# Reshaping an antibody interface against a DUF2190 family protein

The target is a DUF2190 family protein from Moraxellaceae.

Target sequence: MANTTKSAIVAVTMLAMSELIGNRFVSAKGKQATADDPIFGIVPVDAKQGESVAVEILGVGIVESGGAIERGDKVGSDAQGCAVKSETGQFIALSSASGANEPVKVLLR

Starting antibody Fv, numbered sequentially along each chain: VH: QVQLKESGPGLVAPSQSLSITCTVSGLSLTKSQENWVRQPPGKGLEWLGMIYPNGTTAYNSTLKSRLSISKDNSKSQIFLKMNSLQTIDDARYYCVRITPSTNQESYWGQGTLVTVSA VL: QAVVTQESALTTSPGETVTLTCRSSTGAVTTGHWPNWVQEKPDHLFTGLIGATSNRNPGVPARFSGSLIGDKAALTITGAQTEDEAIYFCALRYSNQWVFGGGTKLTVL

This is the structural model for those sequences.
């Protein structure tokens, strides 16, 4: 039964190449995503370097905001792997945030 | 101009519940995230949990089963409820705003002392 | 699960520069941990000093600065004053949580 706040369809296992903070974007290099990184997916839980972690790559995930977001905004990663409004963002916000450090639903495609 | 003021019972009997109210002025709870933090006498700070603008909550994992945080946006009030108090829960309890953003200031209430009588 | 560690006590003199540190049990402290610094003075007077690693709260004297040094967050007081005698806490953000350090008691003699 899908969770209405989170509904990831596909997750893949990735080796954490650094500490990963959960509910944030991760790069294909296994590191927390930065603003210039292509985003691989969302890591849903904290992980230490060297741990295997499930990364959500398709469906609806939850990501911590890095700033204010409106539902429907295009979103990408900031320097901390948080979701921010971005005209070139890969993903679509499915919920809003009034500022930083709030959970935001994001459609991963 | 932003003020956070905690109001609590002072004394609580063992195994009873604690209820504390934080009254907020100078900001809107529909746009602010607020935290509860406690400090046992002579000890450091322990984060208890938080409530986001949209009303969702997050809790300290070791205390989660005993905690409930809620708010009433129209009354500008945030509530902490903690069940099954014991003497280890003696502390000053604070309503606080912790924020990473330069556009959002950190504010601390004066705290309210809670003692669990033996 | 994360533990945040600070020096228990430090002593400095008026006019000296002192640096307090904040270490994470999970690895290097990054900007993604959103290091915050808070000052406690008698009687239970808490003042937020620094957020987002280095951003000084309004009204905080310029002698207080925050940074990352090596694997730790750092609070530097340049030209310490007698009124800076206080307890200093750092807080680090993890997935949906804040974790406080044990606090550093700074004595200014």
């Amino acid at each position: 039964m899908a969770n209405t706040t989170k509904s990831a369809i596909v997750a893949v296992t990735m080796l954490a190449m650094s500490e990963l903070i959960g509910n944030r974007f991760v790069s294909a290099k296994g590191k927390q995503a930065t603003a210039d990184d292509p985003i691989f997916g969302i890591v849903p839980v904290d992980a230490k370097q060297g741990e295997s972690v499930a990364v959500e790559i398709l469906g609806v995930g939850i990501v911590e905001s890095g700033g204010a977001i409106e539902r429907g905004d295009k979103v990408g990663s900031d320097a901390q792997g948080c979701a921010v409004k971005s005209e070139t963002g890969q993903f679509i916000a499915l919920s809003s945030a009034s500022g930083a450090n709030e959970p935001v639903k994001v459609l991963l495609r | 101009q932003v003020q956070l003021k905690e109001s609590g019972p002072g004394l609580v009997a063992p195994s009873q519940s604690l209820s504390i109210t934080c009254t907020v002025s100078g900001l809107s709870l529909t746009k602010s995230q607020e935290n509860w933090v406690r400090q046992p006498p002579g000890k450091g700070l322990e984060w208890l949990g938080m409530i986001y603008p949209n009303g969702t909550t997050a809790y300290n994992s070791t205390l989660k089963s005993r905690l409930s945080i809620s708010k009433d946006n129209s009354k500008s009030q945030i509530f902490l409820k903690m069940n099954s108090l014991q003497t280890i829960d003696d502390a000053r309890y604070y309503c606080v705003r912790i924020t990473p953003s330069t556009n959002q200031e950190s504010y601390w209430g004066q705290g309210t002392l809670v003692t669990v009588s033996a | 699960q994360a533990v945040v560690t600070q020096e228990s006590a430090l002593t400095t003199s008026p006019g000296e520069t002192v640096t307090l540190t904040c270490r994470s049990s999970t690895g290097a402290v990054t900007t993604g941990h959103w290091p915050n610094w808070v000052q406690e003075k008698p009687d239970h007077l808490f003042t937020g000093l620094i957020g987002a690693t280095s951003n000084r709260n309004p009204g905080v004297p310029a002698r207080f600065s925050g940074s990352l040094i090596g694997d730790k967050a750092a609070l530097t007081i340049t030209g310490a004053q007698t009124e800076d005698e206080a307890i200093y806490f750092c807080a680090l953000r993890y997935s949906n949580q804040w974790v406080f350090g044990g606090g550093t008691k700074l004595t200014v003699l």

All structures and binding effects here are computed rather than measured, and they may be mistaken.

## CDR-L3 and neighbouring loops

The first trial puts leucine in place of light-chain Thr31 and serine in place of light-chain Arg93, and ranks far worse than the starting design. Thr31 donates or accepts a hydrogen bond with target Gln80, while Arg93 forms a salt bridge with target Glu64 and bonds to the target's Asn101 backbone. Leucine has no hydroxyl and serine lacks charge and reach, which may explain why no reliable complex emerges.

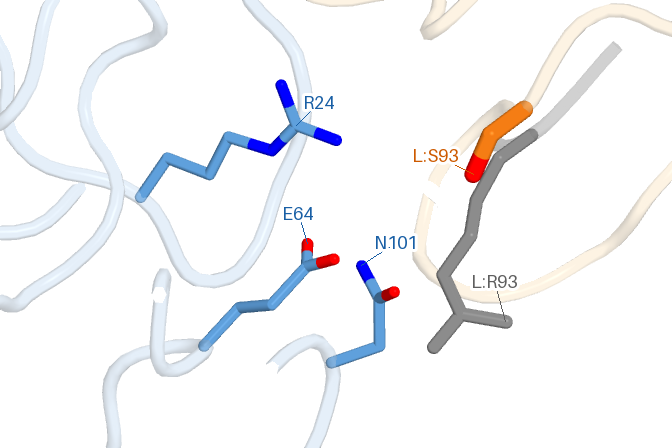
Serine in place of light-chain Arg93 near target Arg24, Glu64 and Asn101, with the old side chain gray, the new orange and the target blue. In every panel, a dashed line is a polar contact in that particular model; the text counts only contacts that most of the models share.

With tyrosine in place of heavy-chain Pro53 and valine in place of light-chain Tyr94, the antibody is predicted to bind far worse. Pro53 rests against target Glu102; Tyr94 only grazes target Glu19, Ile21 and Asp46. The variant cannot be placed with confidence, perhaps because these residues help shape their loops.

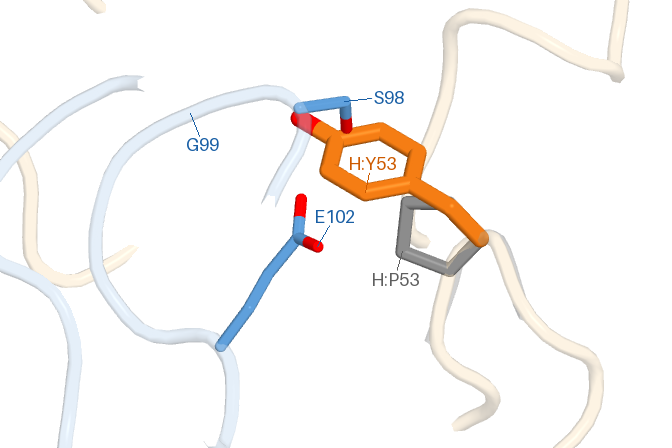
Tyrosine in place of heavy-chain Pro53, overlaid on the earlier pose, near target Ser98, Gly99 and Glu102.

Leucine in place of light-chain Tyr94, with lysine in place of light-chain Asn96, ranks far worse. Asn96 merely brushes target Asn23, and Tyr94 is similarly peripheral, so the contacts do not explain the loss of a dependable pose.

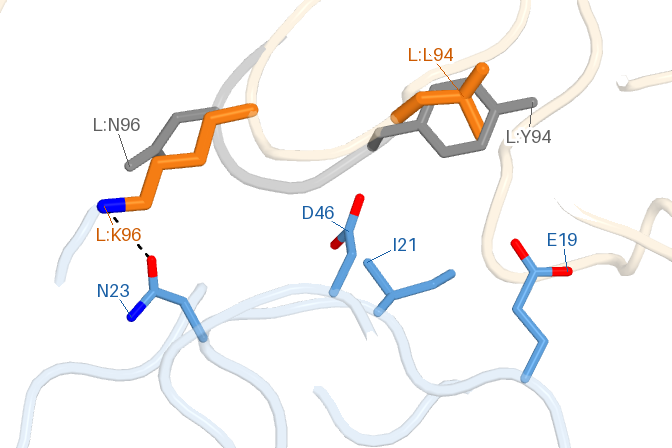
Leucine and lysine in place of light-chain Tyr94 and Asn96, near target Glu19, Ile21, Asn23 and Asp46.

## The loops facing target Glu19 and Asn101 to Pro103

Next come leucine in place of heavy-chain Tyr52 and phenylalanine in place of light-chain Thr26, and the design is predicted to bind worse. Leucine preserves the contact with target Glu102 and Pro103. Phenylalanine gives up a hydrogen bond to target Glu19 to lie across the target's Glu19, Asp46, Ala47 and Lys48, a charged patch that may suit a nonpolar ring poorly. The starting design remains the incumbent, the best so far.

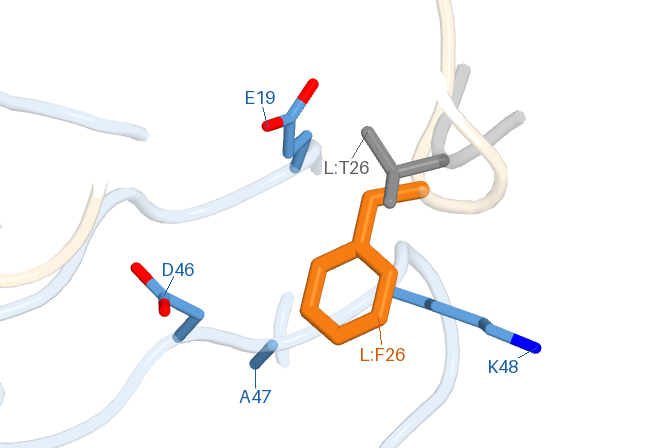
Phenylalanine in place of light-chain Thr26, beside target Glu19, Asp46, Ala47 and Lys48.

Aspartate in place of heavy-chain Pro100, together with isoleucine in place of light-chain Tyr94, ranks far worse. Pro100 sits against target Asn101, and the variant has no trustworthy pose. Either a charged, more flexible CDR-H3 or the missing tyrosine ring could be responsible.

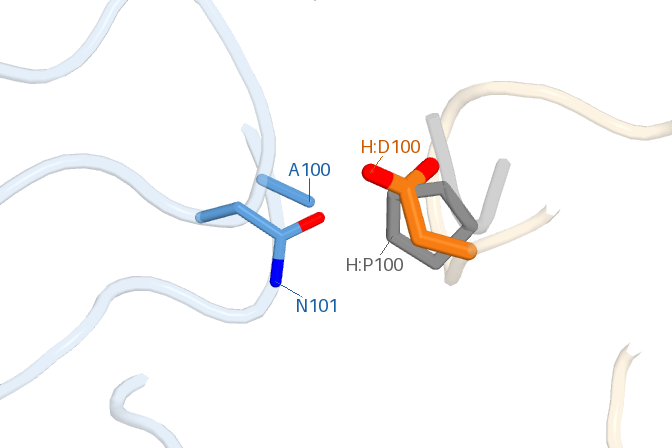
Aspartate in place of heavy-chain Pro100, near target Ala100 and Asn101.

A trial of leucine in place of light-chain His33 and lysine in place of light-chain Arg93 is predicted to bind far worse. His33 bonds to target Glu19 and leans on target Ile21; leucine could supply only the nonpolar contact. Lysine keeps the charge but lacks the broad guanidinium group that may let arginine engage target Glu64 and Asn101 together. The binding mode becomes uncertain.

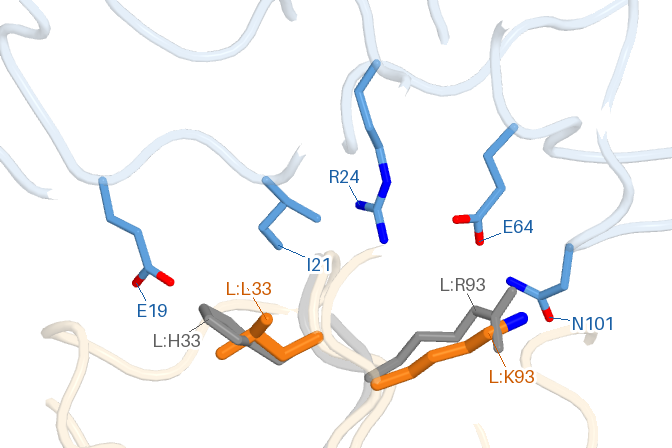
Leucine and lysine in place of light-chain His33 and Arg93, overlaid on the earlier pose, near target Glu19, Ile21, Glu64 and Asn101.

The ranking is far worse with serine in place of heavy-chain Thr30 and glutamate in place of heavy-chain Pro53. Thr30 hardly reaches target Ser98, whereas Pro53 adjoins target Glu102, which could repel a glutamate. As with tyrosine here, no convincing pose is found, suggesting that the proline itself matters.

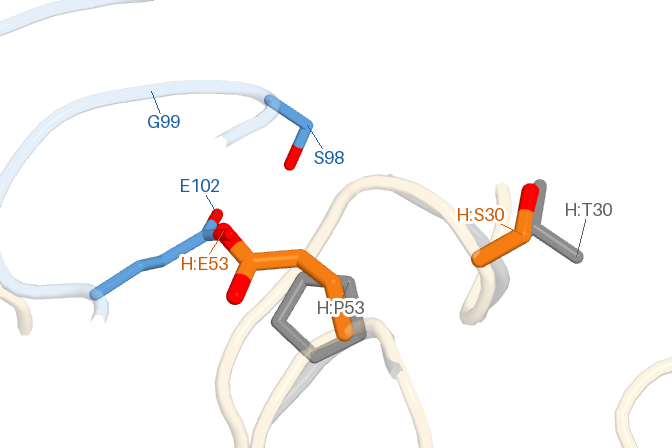
Serine and glutamate in place of heavy-chain Thr30 and Pro53, overlaid on the earlier pose, near target Ser98, Gly99 and Glu102.

Proline in place of heavy-chain Tyr52, with histidine in place of light-chain Thr26, is predicted to bind better and becomes the incumbent. Proline keeps the contact with target Glu102 but leaves target Pro103. Nearby, heavy-chain Pro53 now meets target Ser98 and heavy-chain Asn54 bonds to the target's Ser96 backbone, suggesting that CDR-H2 settles differently. Histidine trades threonine's hydrogen bond for contact with target Glu19 and Lys48, where its polar ring may fit better than phenylalanine's. Neither replacement can be credited alone.

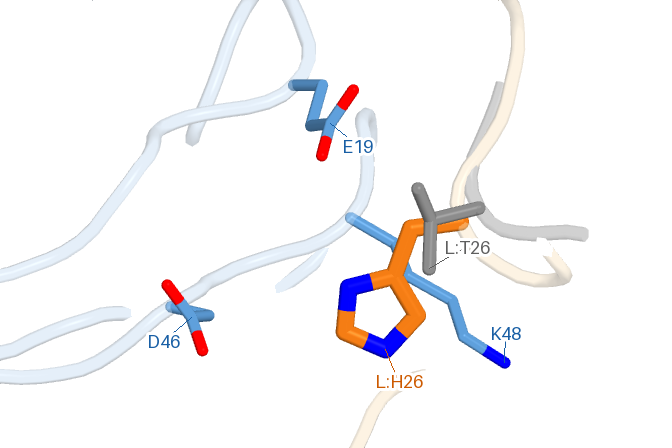
Histidine in place of light-chain Thr26, beside target Glu19, Asp46 and Lys48.

## CDR-H2 and the light-chain aromatics

On this incumbent, aspartate in place of heavy-chain Asn54 and threonine in place of light-chain Tyr94 rank far worse. Aspartate retains the bond to the target's Ser96 backbone. Tyr94 now rests on target Asp46, however, and threonine only skims it. Light-chain Asn96 also loses its bond to target Asn23, and heavy-chain Thr56 leaves target Pro103, so both loops seem to loosen.

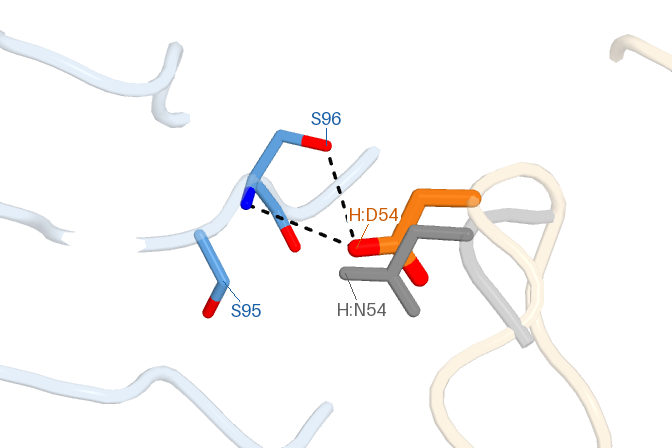
Aspartate in place of heavy-chain Asn54, near target Ser95 and Ser96.

Asparagine in place of light-chain His33, with histidine in place of light-chain Tyr94, is predicted to bind far worse. Asparagine drops the bond to target Glu19 and most of the contact with target Ile21. The new histidine bonds to target Asp46, but light-chain Asn96 again loses target Asn23. The added bond apparently cannot offset these losses.

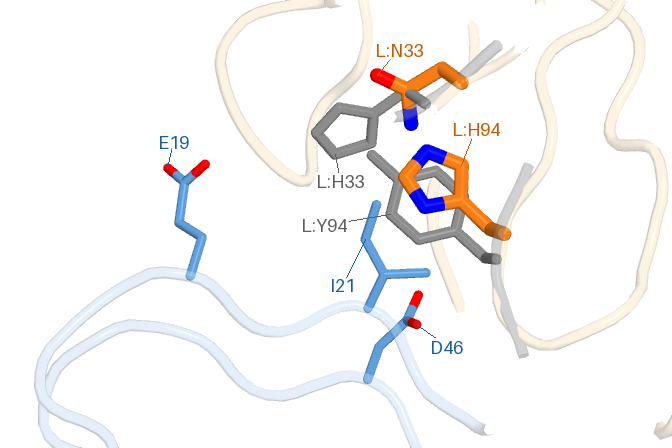
Asparagine and histidine in place of light-chain His33 and Tyr94, near target Glu19, Ile21 and Asp46.

With lysine in place of heavy-chain Thr56 and alanine in place of heavy-chain Thr57, the design ranks far worse. Thr56 lies against target Pro103, with Thr57 at the fringe of that contact. A long, charged lysine may fit poorly there, though the variant's pose is too uncertain to tell.

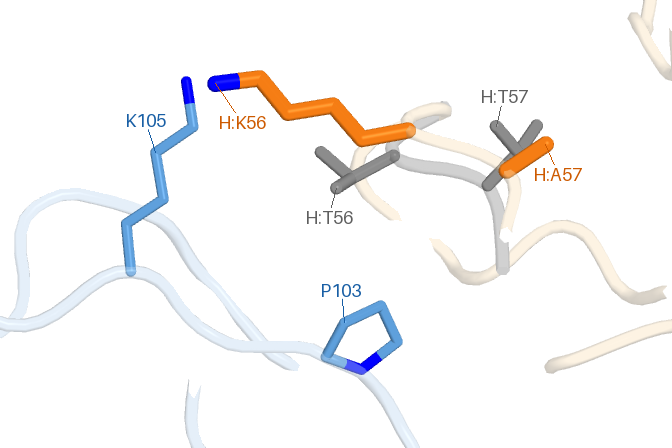
Lysine and alanine in place of heavy-chain Thr56 and Thr57, overlaid on the earlier pose, near target Pro103 and Lys105.

## Around target Asn23, Glu64 and Glu102

Tyrosine in place of heavy-chain Gln33, with leucine in place of light-chain Asn96, ranks better, and both are carried forward. Tyrosine gives up glutamine's bond to the target's Ala100 backbone, but keeps one to target Glu102 and lays its ring against that residue. Leucine stays in contact with target Asn23, Glu64 and Pro103 but cannot hydrogen-bond to Asn23; light-chain Ser95 does so instead. Better nonpolar contact with key polar partners still satisfied plausibly explains the pair's gain.

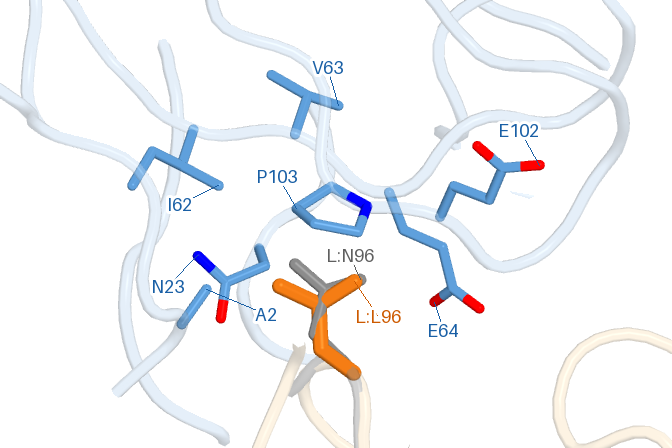
Leucine in place of light-chain Asn96, among target Asn23, Ile62, Glu64 and Pro103.

Tryptophan in place of heavy-chain Tyr33, with isoleucine in place of light-chain Arg93, is predicted to bind far worse than the new incumbent. Tryptophan keeps the interactions with target Glu102 and extends to target Ser98. Isoleucine touches target Asn101 but forfeits the bond to its backbone and the salt bridge with target Glu64, making it the likelier cause.

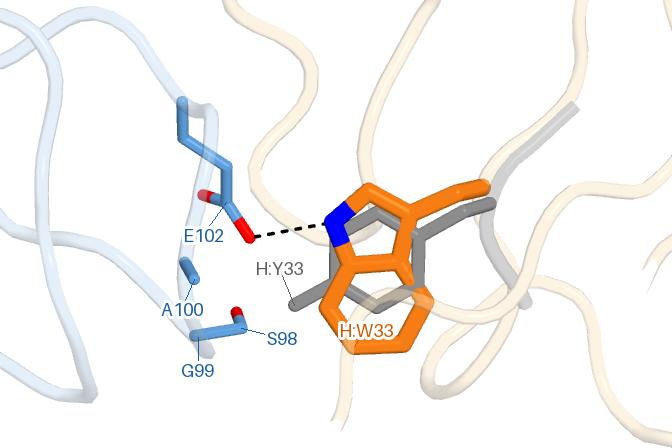
Tryptophan in place of heavy-chain Tyr33, near target Ser98, Gly99, Ala100 and Glu102.

The trial of aspartate in place of light-chain Gly32 and glutamate in place of light-chain Ser95 ranks far worse. Gly32 bonds through its backbone to target Arg24. Ser95 nestles against target Gly22, bonding to target Asn23 and, through its backbone, to target Asp46. No credible pose survives, possibly because larger, acidic side chains crowd these close approaches.

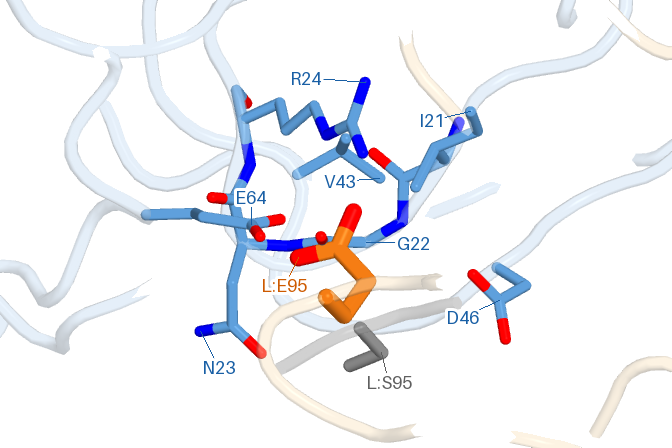
Glutamate in place of light-chain Ser95, overlaid on the earlier pose, near target Gly22, Asn23, Asp46 and Glu64.

Phenylalanine in place of light-chain Gly32, with aspartate in place of light-chain Ser95, is likewise predicted to bind far worse. Again the antibody cannot be placed reliably. Both pairs add bulk by target Arg24 and negative charge near target Asp46, so either could be the problem.

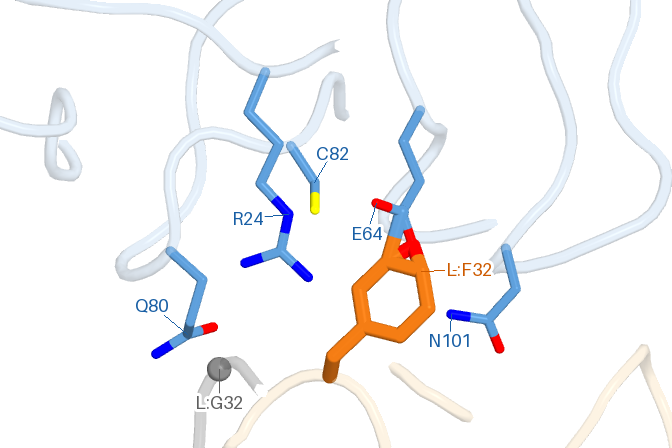
Phenylalanine in place of light-chain Gly32, near target Arg24, Glu64, Gln80, Cys82 and Asn101.

## What the target wants

The best design carries heavy-chain Tyr33 and Pro52 with light-chain His26 and Leu96. It ranks far better than the start, and its interface is predicted with confidence.

Final sequence: VH: QVQLKESGPGLVAPSQSLSITCTVSGLSLTKSYENWVRQPPGKGLEWLGMIPPNGTTAYNSTLKSRLSISKDNSKSQIFLKMNSLQTIDDARYYCVRITPSTNQESYWGQGTLVTVSA VL: QAVVTQESALTTSPGETVTLTCRSSHGAVTTGHWPNWVQEKPDHLFTGLIGATSNRNPGVPARFSGSLIGDKAALTITGAQTEDEAIYFCALRYSLQWVFGGGTKLTVL

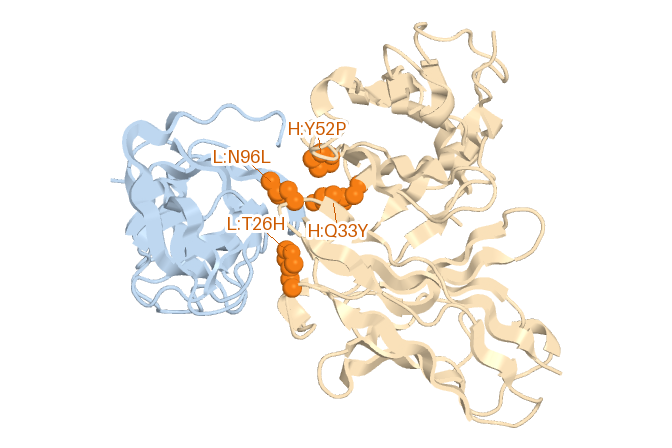
The final complex, with the target pale blue, the antibody pale orange and side chains that differ from the start as orange spheres.

Because every trial pairs replacements, preferences at single positions remain inferences. On the light chain, the predictions favor Arg93 bridging target Glu64 and Asn101, His33 against target Glu19 and Ile21, and Tyr94 over target Asp46. They also favor small residues at 32 and 95, a polar ring at 26 and a nonpolar leucine at 96.

On the heavy chain, they favor a hydrogen-bonding aromatic at 33 against target Glu102, prolines at 52, 53 and 100, Asn54 by the target's Ser96 backbone and a compact threonine at 56 against target Pro103.

The predictions argue against new acidic or lysine side chains at the positions tried, against bulk where the light chain approaches target Gly22 and Arg24, and against giving up light-chain Arg93 or Tyr94, however slight that tyrosine's contacts first appear.